The target is a HAD superfamily Cof-like phosphohydrolase, or possibly one domain of it: MSDLPCPPTNAERLHEFHRAIGAATPERPTPPPPELLRLRQTLLDEESAEVRAEIDHLLARQAAGEALSAGDLAPLAHELADLLYVTYGALDQLGIDADAVFAEVHRANLSKASGPRRADGKQLKPEGWRPADVRGVIERLQHAPADD

The starting minibinder has 94 residues: SYRSPAEYPFLRVKKFFRTSLLLFFFSVNQYVSGVSEEEKRDLAAIIAAVEASRNMEELRAVLRRLQRFHRKYARSPVAGTVENIIKLVEAEMQ

This is the structural model for those sequences.
């Protein structure tokens, strides 16, 4: 029985895209020049505004009494996917493995809900819980052996 | 009634064309040696023309301009990348 190949991650998809269009992508976390930060800011701002516009449109249709179908979500889903695309693209151009950073954030978010509940109902963090350590992820990525 | 930008081929193609060229141009300016100032100026002008385009016919004219750019700078260290961008934009158009 053969294993099926794993599908590429979104971080890998963005790396492929950047290579195809000749955009430089450092192999390791690399401080960017200001011009790159301004470019990535512009791309992020543009997609954020387009997501907002699609949400506003759906809200206006609902306020007018329209019952939305599943298909009516397509433009919002498209712009949300574009926002993911530029977000992964920003990390790729910083030389940061987006999957590694996302996994650490996810670990911290999910695990904080596993602690005890206080008498007033407040969910407490588990003993030994720590916030996301993205600096540590970046230091690990900085010193990782090269993969080939 | 409202139709999203993503449902308008012009807006979708314009965003793709501009974004691809902007990311490419940044890398050319920052990291690539052997690209003349004339080539960089011509590429910047093409990017400006994408930004100024108001309909699909104008975008097609800019694509033809990029194709002429590719031929003019056929020996550039980035000529292969320009060819890839042309193919990607052509596919996005149809």
């Amino acid at each position: 029985m053969s294993d099926l190949p794993c599908p590429p991650t979104n971080a890998e998809r963005l790396h492929e895209f950047h290579r195809a269009i000749g955009a430089a992508t450092p192999e390791r976390p690399t401080p960017p020049p200001p011009e790159l930060l301004r470019l990535r800011q512009t791309l992020l701002d543009e997609e954020s505004a387009e997501v907002r516009a699609e949400i506003d449109h759906l809200l206006a249709r609902q306020a007018a009494g329209e019952a939305l179908s599943a298909g009516d979500l397509a433009p919002l889903a498209h712009e949300l996917a574009d926002l993911l695309y530029v977000t992964y693209g920003a990390l790729d151009q910083l030389g940061i493995d987006a999957d590694a950073v996302f996994a650490e954030v996810h670990r911290a978010n999910l695990s904080k809900a596993s602690g005890p509940r206080r008498a007033d109902g407040k969910q407490l963090k588990p003993e030994g819980w720590r916030p996301a350590d993205v600096r540590g992820v970046i230091e690990r990525l900085q010193h990782a052996p090269a993969d080939d | 009634s409202y139709r999203s930008p993503a449902e308008y081929p012009f807006l979708r193609v314009k965003k793709f064309f501009r974004t691809s060229l902007l990311l490419f141009f940044f890398s050319v300016n920052q990291y690539v040696s052997g690209v003349s100032e004339e080539e960089k100026r011509d590429l910047a002008a093409i990017i400006a023309a994408v930004e100024a385009s108001r309909n699909m016919e104008e975008l097609r004219a800019v694509l033809r301009r990029l194709q002429r750019f590719h031929r003019k700078y056929a020996r550039s260290p980035v000529a292969g990348t320009v060819e890839n961008i042309i193919k990607l934009v052509e596919a996005e158009m149809q």

The site is mostly helical. One side is acidic, with target Glu46, Glu47, Glu50, Glu54, Glu79 and Asp82. The other is largely nonpolar, with Phe17, Ile21, Leu36, Leu39, Leu43 and a loop running from Gly22 to Ala24. The binder lays helix 1 across both, with further contacts from its N-terminal loop and helix 4. All complexes here are computer models, and every binding outcome is a prediction drawn from them. Each design mutates the current lead, initially the starting binder, and is compared with it.

The first design combines Leu22→Phe and Tyr31→Leu in helix 1 and is predicted to be strongly deleterious. In the lead, these residues rest on target Leu39 and Ala24, respectively. The mutant cannot be placed reliably, so its contacts offer no explanation, and neither mutation can be singled out.

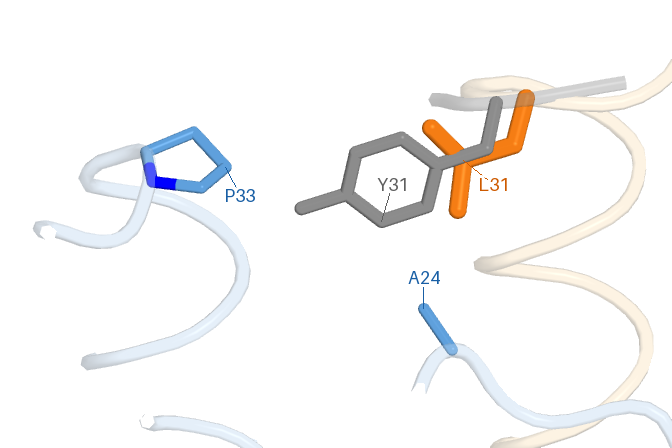
Tyr31→Leu near target Ala24 and Pro33, with the old side chain gray, the new one orange and target residues blue. Each close-up shows one of several predicted models, with close polar atoms joined by dashes; the text counts only contacts that most of the models share.

Tyr2→Glu, in the N-terminal loop, is predicted to be neutral. The tyrosine hydrogen-bonds to target Glu54 and lies against His57, while the glutamate finds no stable partner. Binder Ser4 also leaves target Pro75. These contacts appear dispensable.

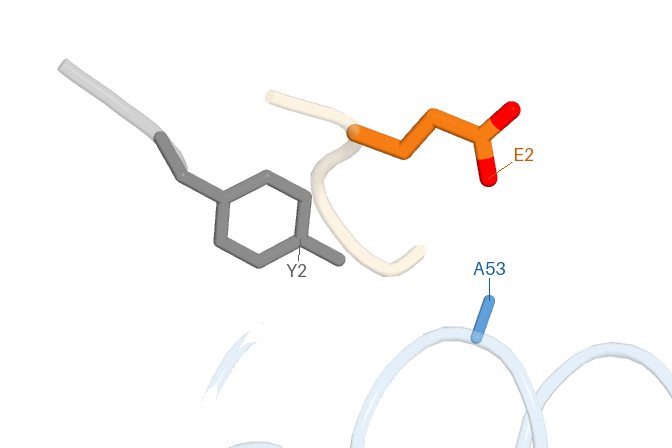
Tyr2→Glu near target Ala53, with the old binder overlaid on the new pose.

With the opposite charge, Tyr2→Lys, the prediction is again neutral. Lysine makes no lasting contact and Ser4 again lets go, although binder Arg3 gains a salt bridge to target Glu54.

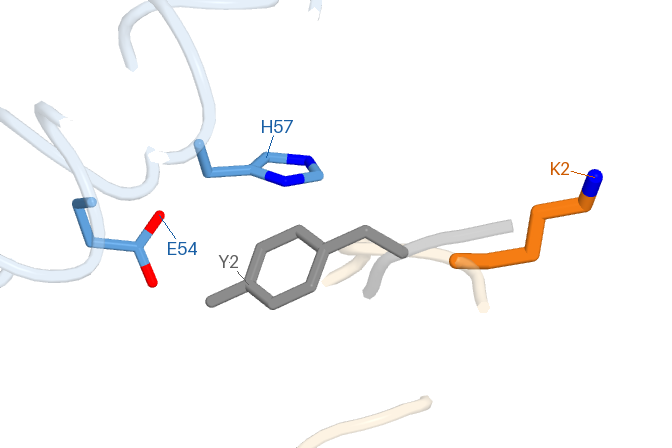
Tyr2→Lys beside target Glu54 and His57.

Tyr8→Arg, early in helix 1, is predicted to be beneficial. Where tyrosine had no steady partner, arginine forms a salt bridge with target Glu54 and packs against Pro75. Binder Arg3 engages target Glu50, while the Tyr2 hydrogen bond and the Ser4 and Ala6 contacts disappear. A long cationic side chain plausibly suits this acidic surface. This becomes the current lead.

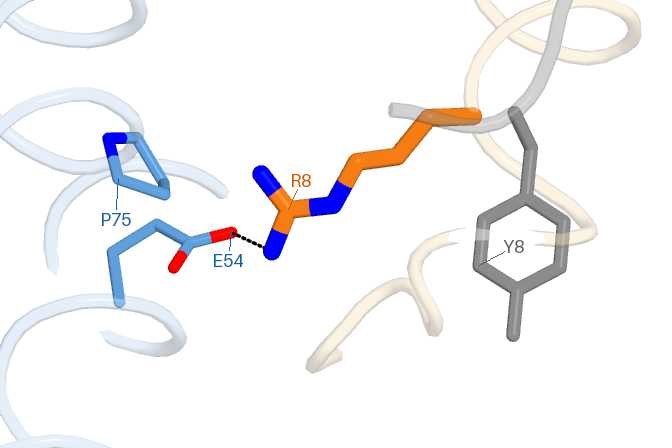
Tyr8→Arg with target Glu54 and Pro75.

For Gln30→Lys, the predicted effect is neutral. Either side chain lies against target Pro33, which offers no charge for lysine to pair with. Binder Arg3 loses its packing on target Glu50, at no evident cost.

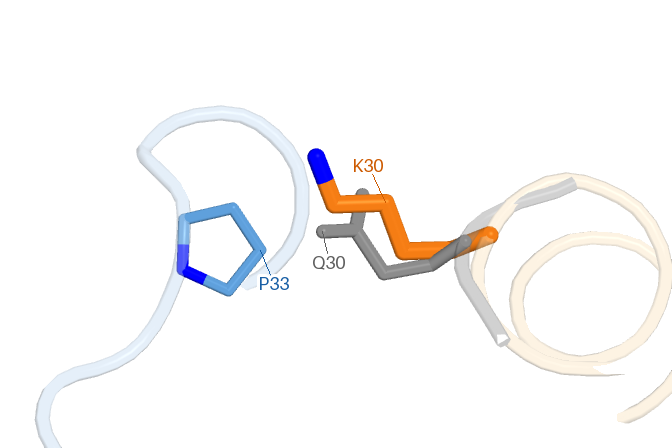
Gln30→Lys next to target Pro33.

Leu23→His is predicted to be severely deleterious. Leucine sits against target Ile21 and Leu39, and with histidine no dependable binding pose emerges. A rigid, polar ring is probably a poor match for these aliphatic neighbors.

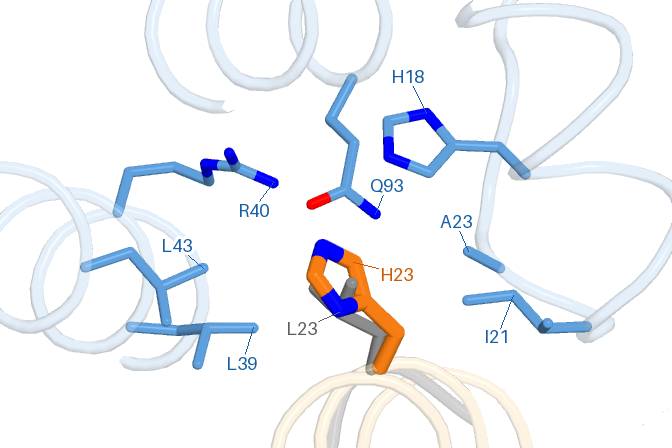
Leu23→His amid target residues including Ile21, Leu39 and Leu43.

Glu92→Gln, in helix 4, is predicted to be beneficial. Neither residue touches the target consistently, so contacts do not explain the result. Removing a negative charge might ease repulsion from an acidic target. The current lead now carries Arg8 and Gln92.

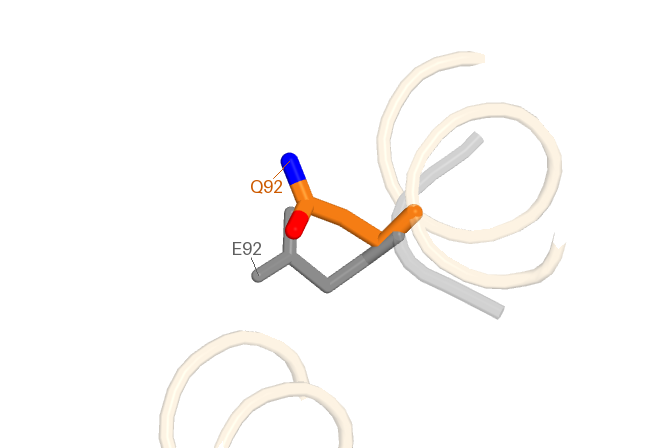
Glu92→Gln, with no target residue close enough to draw.

Also in helix 4, Asn84→Tyr comes out as deleterious in the prediction. Asparagine only grazes target Ala20, whereas tyrosine packs against it. The added contact does not explain the decline, though the ring may be too bulky here.

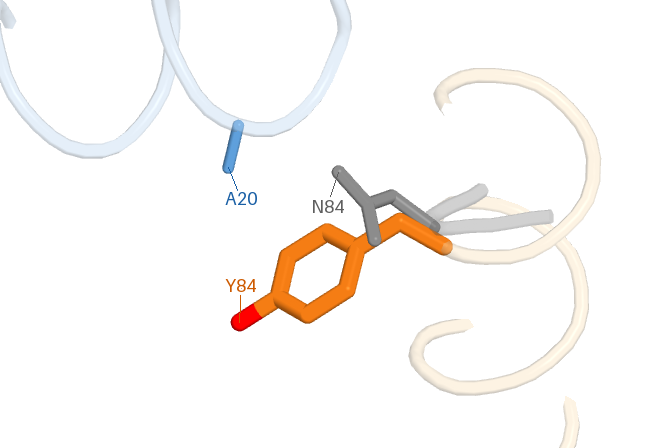
Asn84→Tyr beside target Ala20.

Leu23→Met is predicted to be deleterious. Methionine keeps target Ile21 and reaches Phe17 and His18, but gives up Leu39. Taken with the histidine result, this suggests that the position needs leucine's branched shape as well as its hydrophobicity.

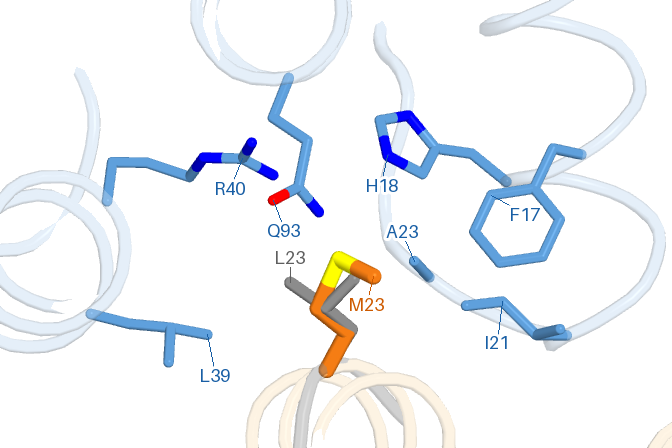
Leu23→Met among target residues including Phe17, His18, Ile21 and Leu39.

Together, Lys15→Ala and Tyr31→Leu are predicted to be deleterious. Alanine abandons the lysine's salt bridges to target Glu47, Glu79 and Asp82, while Leu31 preserves the contact with Ala24. Binder Arg12 picks up target Glu79 and new hydrogen bonds form to the target backbone, but binder Gln30 leaves target Pro33. The lost lysine is the likelier cause, although it is not tested alone. Because Leu31 permits a pose here, Phe22 becomes the main suspect in the first design.

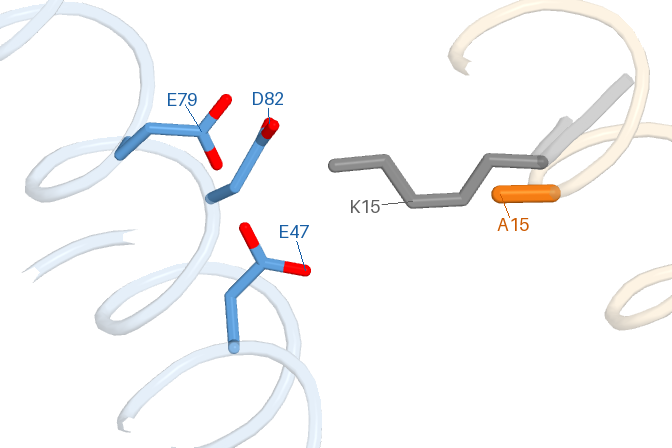
Lys15→Ala facing target Glu47, Glu79 and Asp82.

The pair Ser20→Val and Ser27→Met also has a deleterious predicted effect. Valine adds target Phe17 to the existing Ile21 contact. Methionine packs on target Ala23 and Ala24 but cannot make the serine's hydrogen bond to the Ala24 backbone, and binder Tyr31 loses Ala24. Crowding may be responsible, at either position or both.

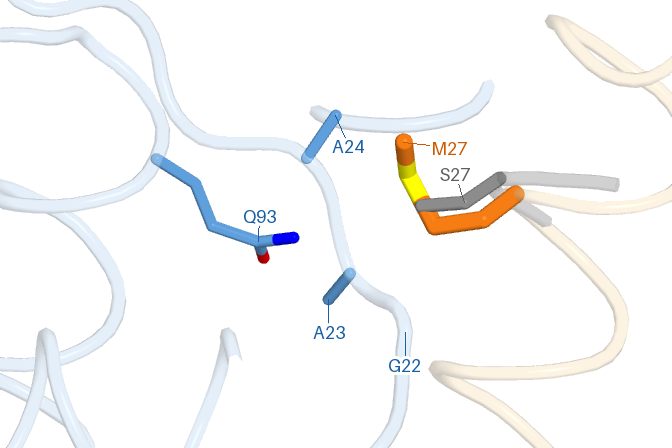
Ser27→Met near target Gly22, Ala23, Ala24 and Gln93.

Val32→Ala is predicted to be neutral. This fits a binder loop position where neither side chain holds onto the target.

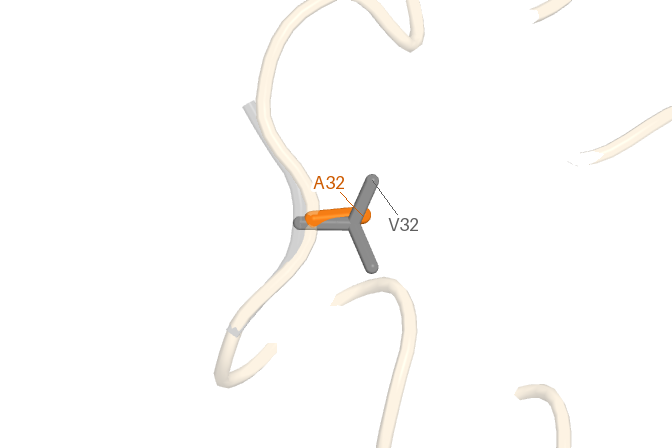
Val32→Ala, with no target residue within drawing range.

Combining the reversion Arg8→Tyr with Phe26→Leu gives a neutral prediction. Position 8 loses target Glu54 and Pro75, and binder Arg12 loses target His78, but the original contacts of binder Tyr2, Ser4 and Ala6 return. Leu26 retains target Glu35, Leu36 and Leu39 while missing Pro33, and binder Ser27 drops its hydrogen bond. Since Arg8 helped earlier, the leucine may be offsetting its loss, but this pair cannot establish that.

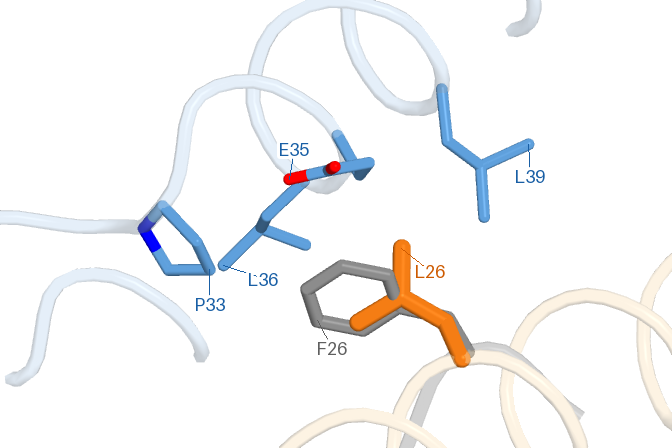
Phe26→Leu with target Pro33, Glu35, Leu36 and Leu39.

Thr19→Tyr with Phe24→Leu is predicted to be deleterious. Tyrosine keeps the threonine's contact with target Leu43 and extends to Phe17 and Tyr85, while Leu24 loses the phenylalanine's contact with target Gly22. Binder Asn84 gains a hydrogen bond, but binder Ser20, Leu23 and Ser27 each lose packing. The large ring may wedge the helix away, though the change at 24 could also be responsible.

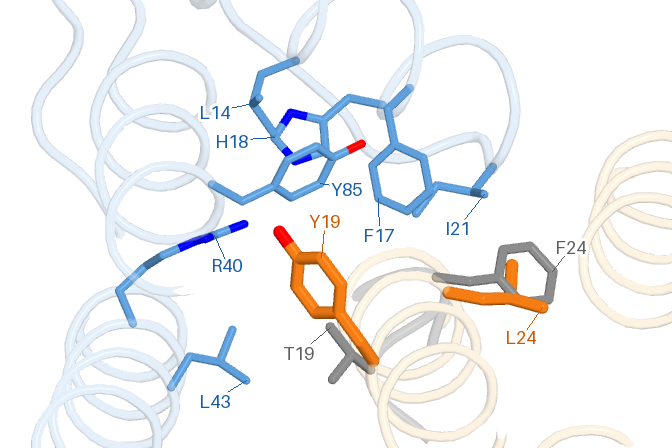
Thr19→Tyr and Phe24→Leu among target residues including Phe17, Ile21, Leu43 and Tyr85.

For Arg8→Val alongside Phe26→Leu, the predicted outcome is neutral. Valine makes no stable contact, and Leu26 again keeps all its partners except target Pro33. Binder Ser27 shifts its hydrogen bond from the backbone of target Ala24 to that of Gly22, and binder Asn84 bonds to the backbone of target Ala20. With Leu26 present, the salt bridge at position 8 seems optional.

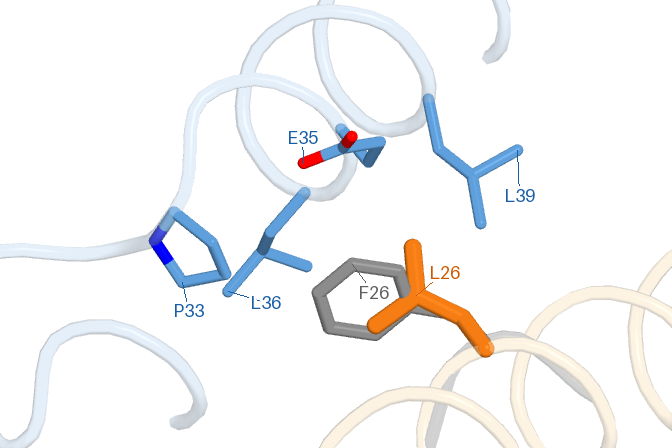
Phe26→Leu against target Pro33, Glu35, Leu36 and Leu39.

Arg8→Tyr with Arg12→Val is predicted to be deleterious. Tyr8 hydrogen-bonds to target His78 in place of the Glu54 salt bridge. Val12 still packs on His78 but lacks the arginine's hydrogen bond to it, and binder Thr19 slips off target Leu43. Removing both positive charges may weaken attraction to the acidic side, though their shares cannot be separated.

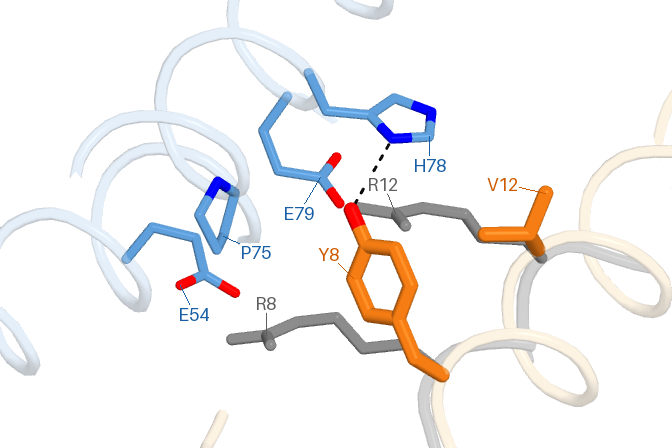
Arg8→Tyr and Arg12→Val near target Glu54, Pro75, His78 and Glu79.

The conservative mutation Arg8→Lys is predicted to be neutral. Lysine maintains the salt bridge to target Glu54 and trades Pro75 packing for a bridge to Glu79. Either cation apparently serves.

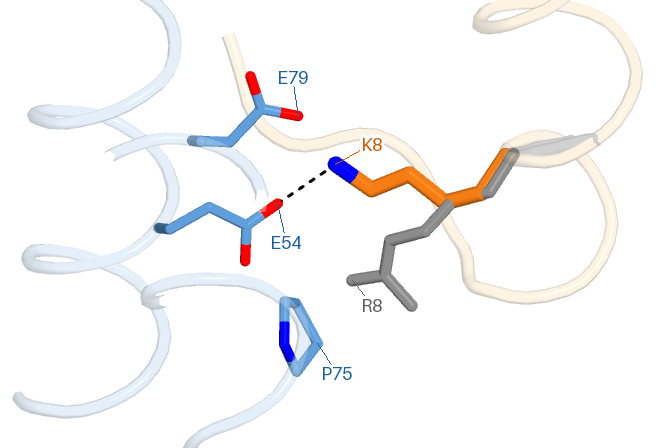
Arg8→Lys with target Glu54, Pro75 and Glu79.

Tyr2→Phe and Thr19→Ile are jointly predicted to be beneficial. In the current lead, Tyr2 packs on target Glu54 and His57 without hydrogen bonding, and phenylalanine adds Ala53. Isoleucine keeps target Leu43, retaining threonine's β-branching while shedding its hydroxyl. Both changes plausibly favor nonpolar packing, but neither can be credited alone. Both are carried forward.

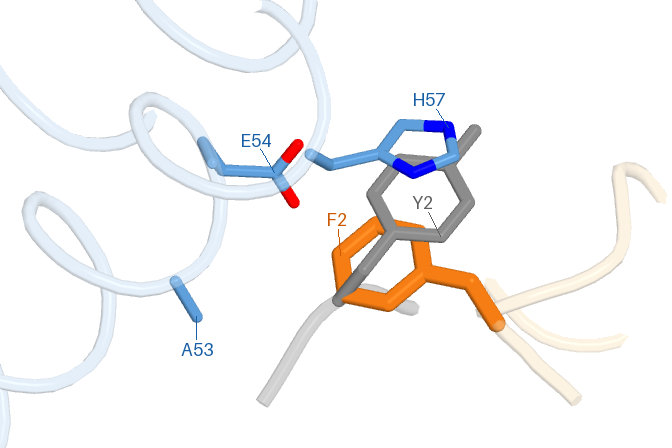
Tyr2→Phe near target Ala53, Glu54 and His57, with the old binder overlaid on the new pose.

This design is the best overall. It carries Tyr2→Phe, Tyr8→Arg, Thr19→Ile and Glu92→Gln, has a confidently modeled interface, and is predicted to be far better than the start: SFRSPAERPFLRVKKFFRISLLLFFFSVNQYVSGVSEEEKRDLAAIIAAVEASRNMEELRAVLRRLQRFHRKYARSPVAGTVENIIKLVEAQMQ

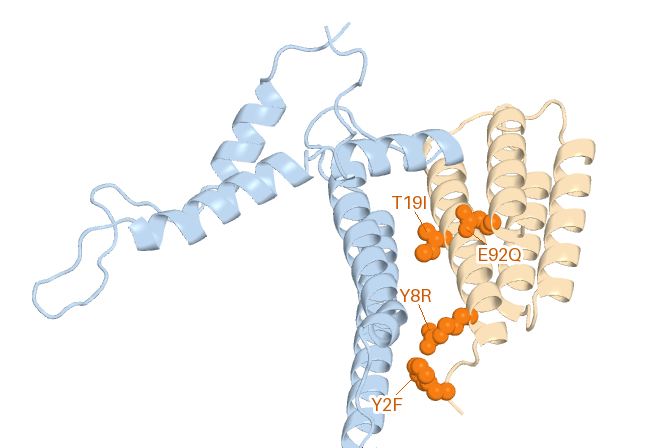
The whole final complex, with the target pale blue, the binder pale orange and side chains that differ from the start as orange spheres.

On the target's acidic side, the predictions favor positive charge: binder Lys15 among target Glu47, Glu79 and Asp82, arginine or lysine at position 8 by Glu54, and probably Arg12 at His78. Binder Arg3 and Arg18 add salt bridges in the final model. Away from the interface, position 92 does better with glutamine than glutamate.

On the nonpolar side, they favor closely fitted side chains, most clearly binder Leu23 against target Ile21 and Leu39. The favored arrangement also has binder Leu22 on target Leu39, phenylalanine or perhaps leucine at 26, small serines at 20 and 27, and Ile19 on target Leu43, introduced together with Phe2. Binder positions 2, 30 and 32 tolerate the single mutations tried.

The predictions argue against histidine or methionine at 23 and tyrosine at 84. Less certainly, since the evidence comes from paired mutations, they disfavor removing Lys15, removing Arg8 and Arg12 together, or adding substantial bulk at 19, 20, 22 or 27. Against this target, a side chain's fit appears to matter more than how much it touches.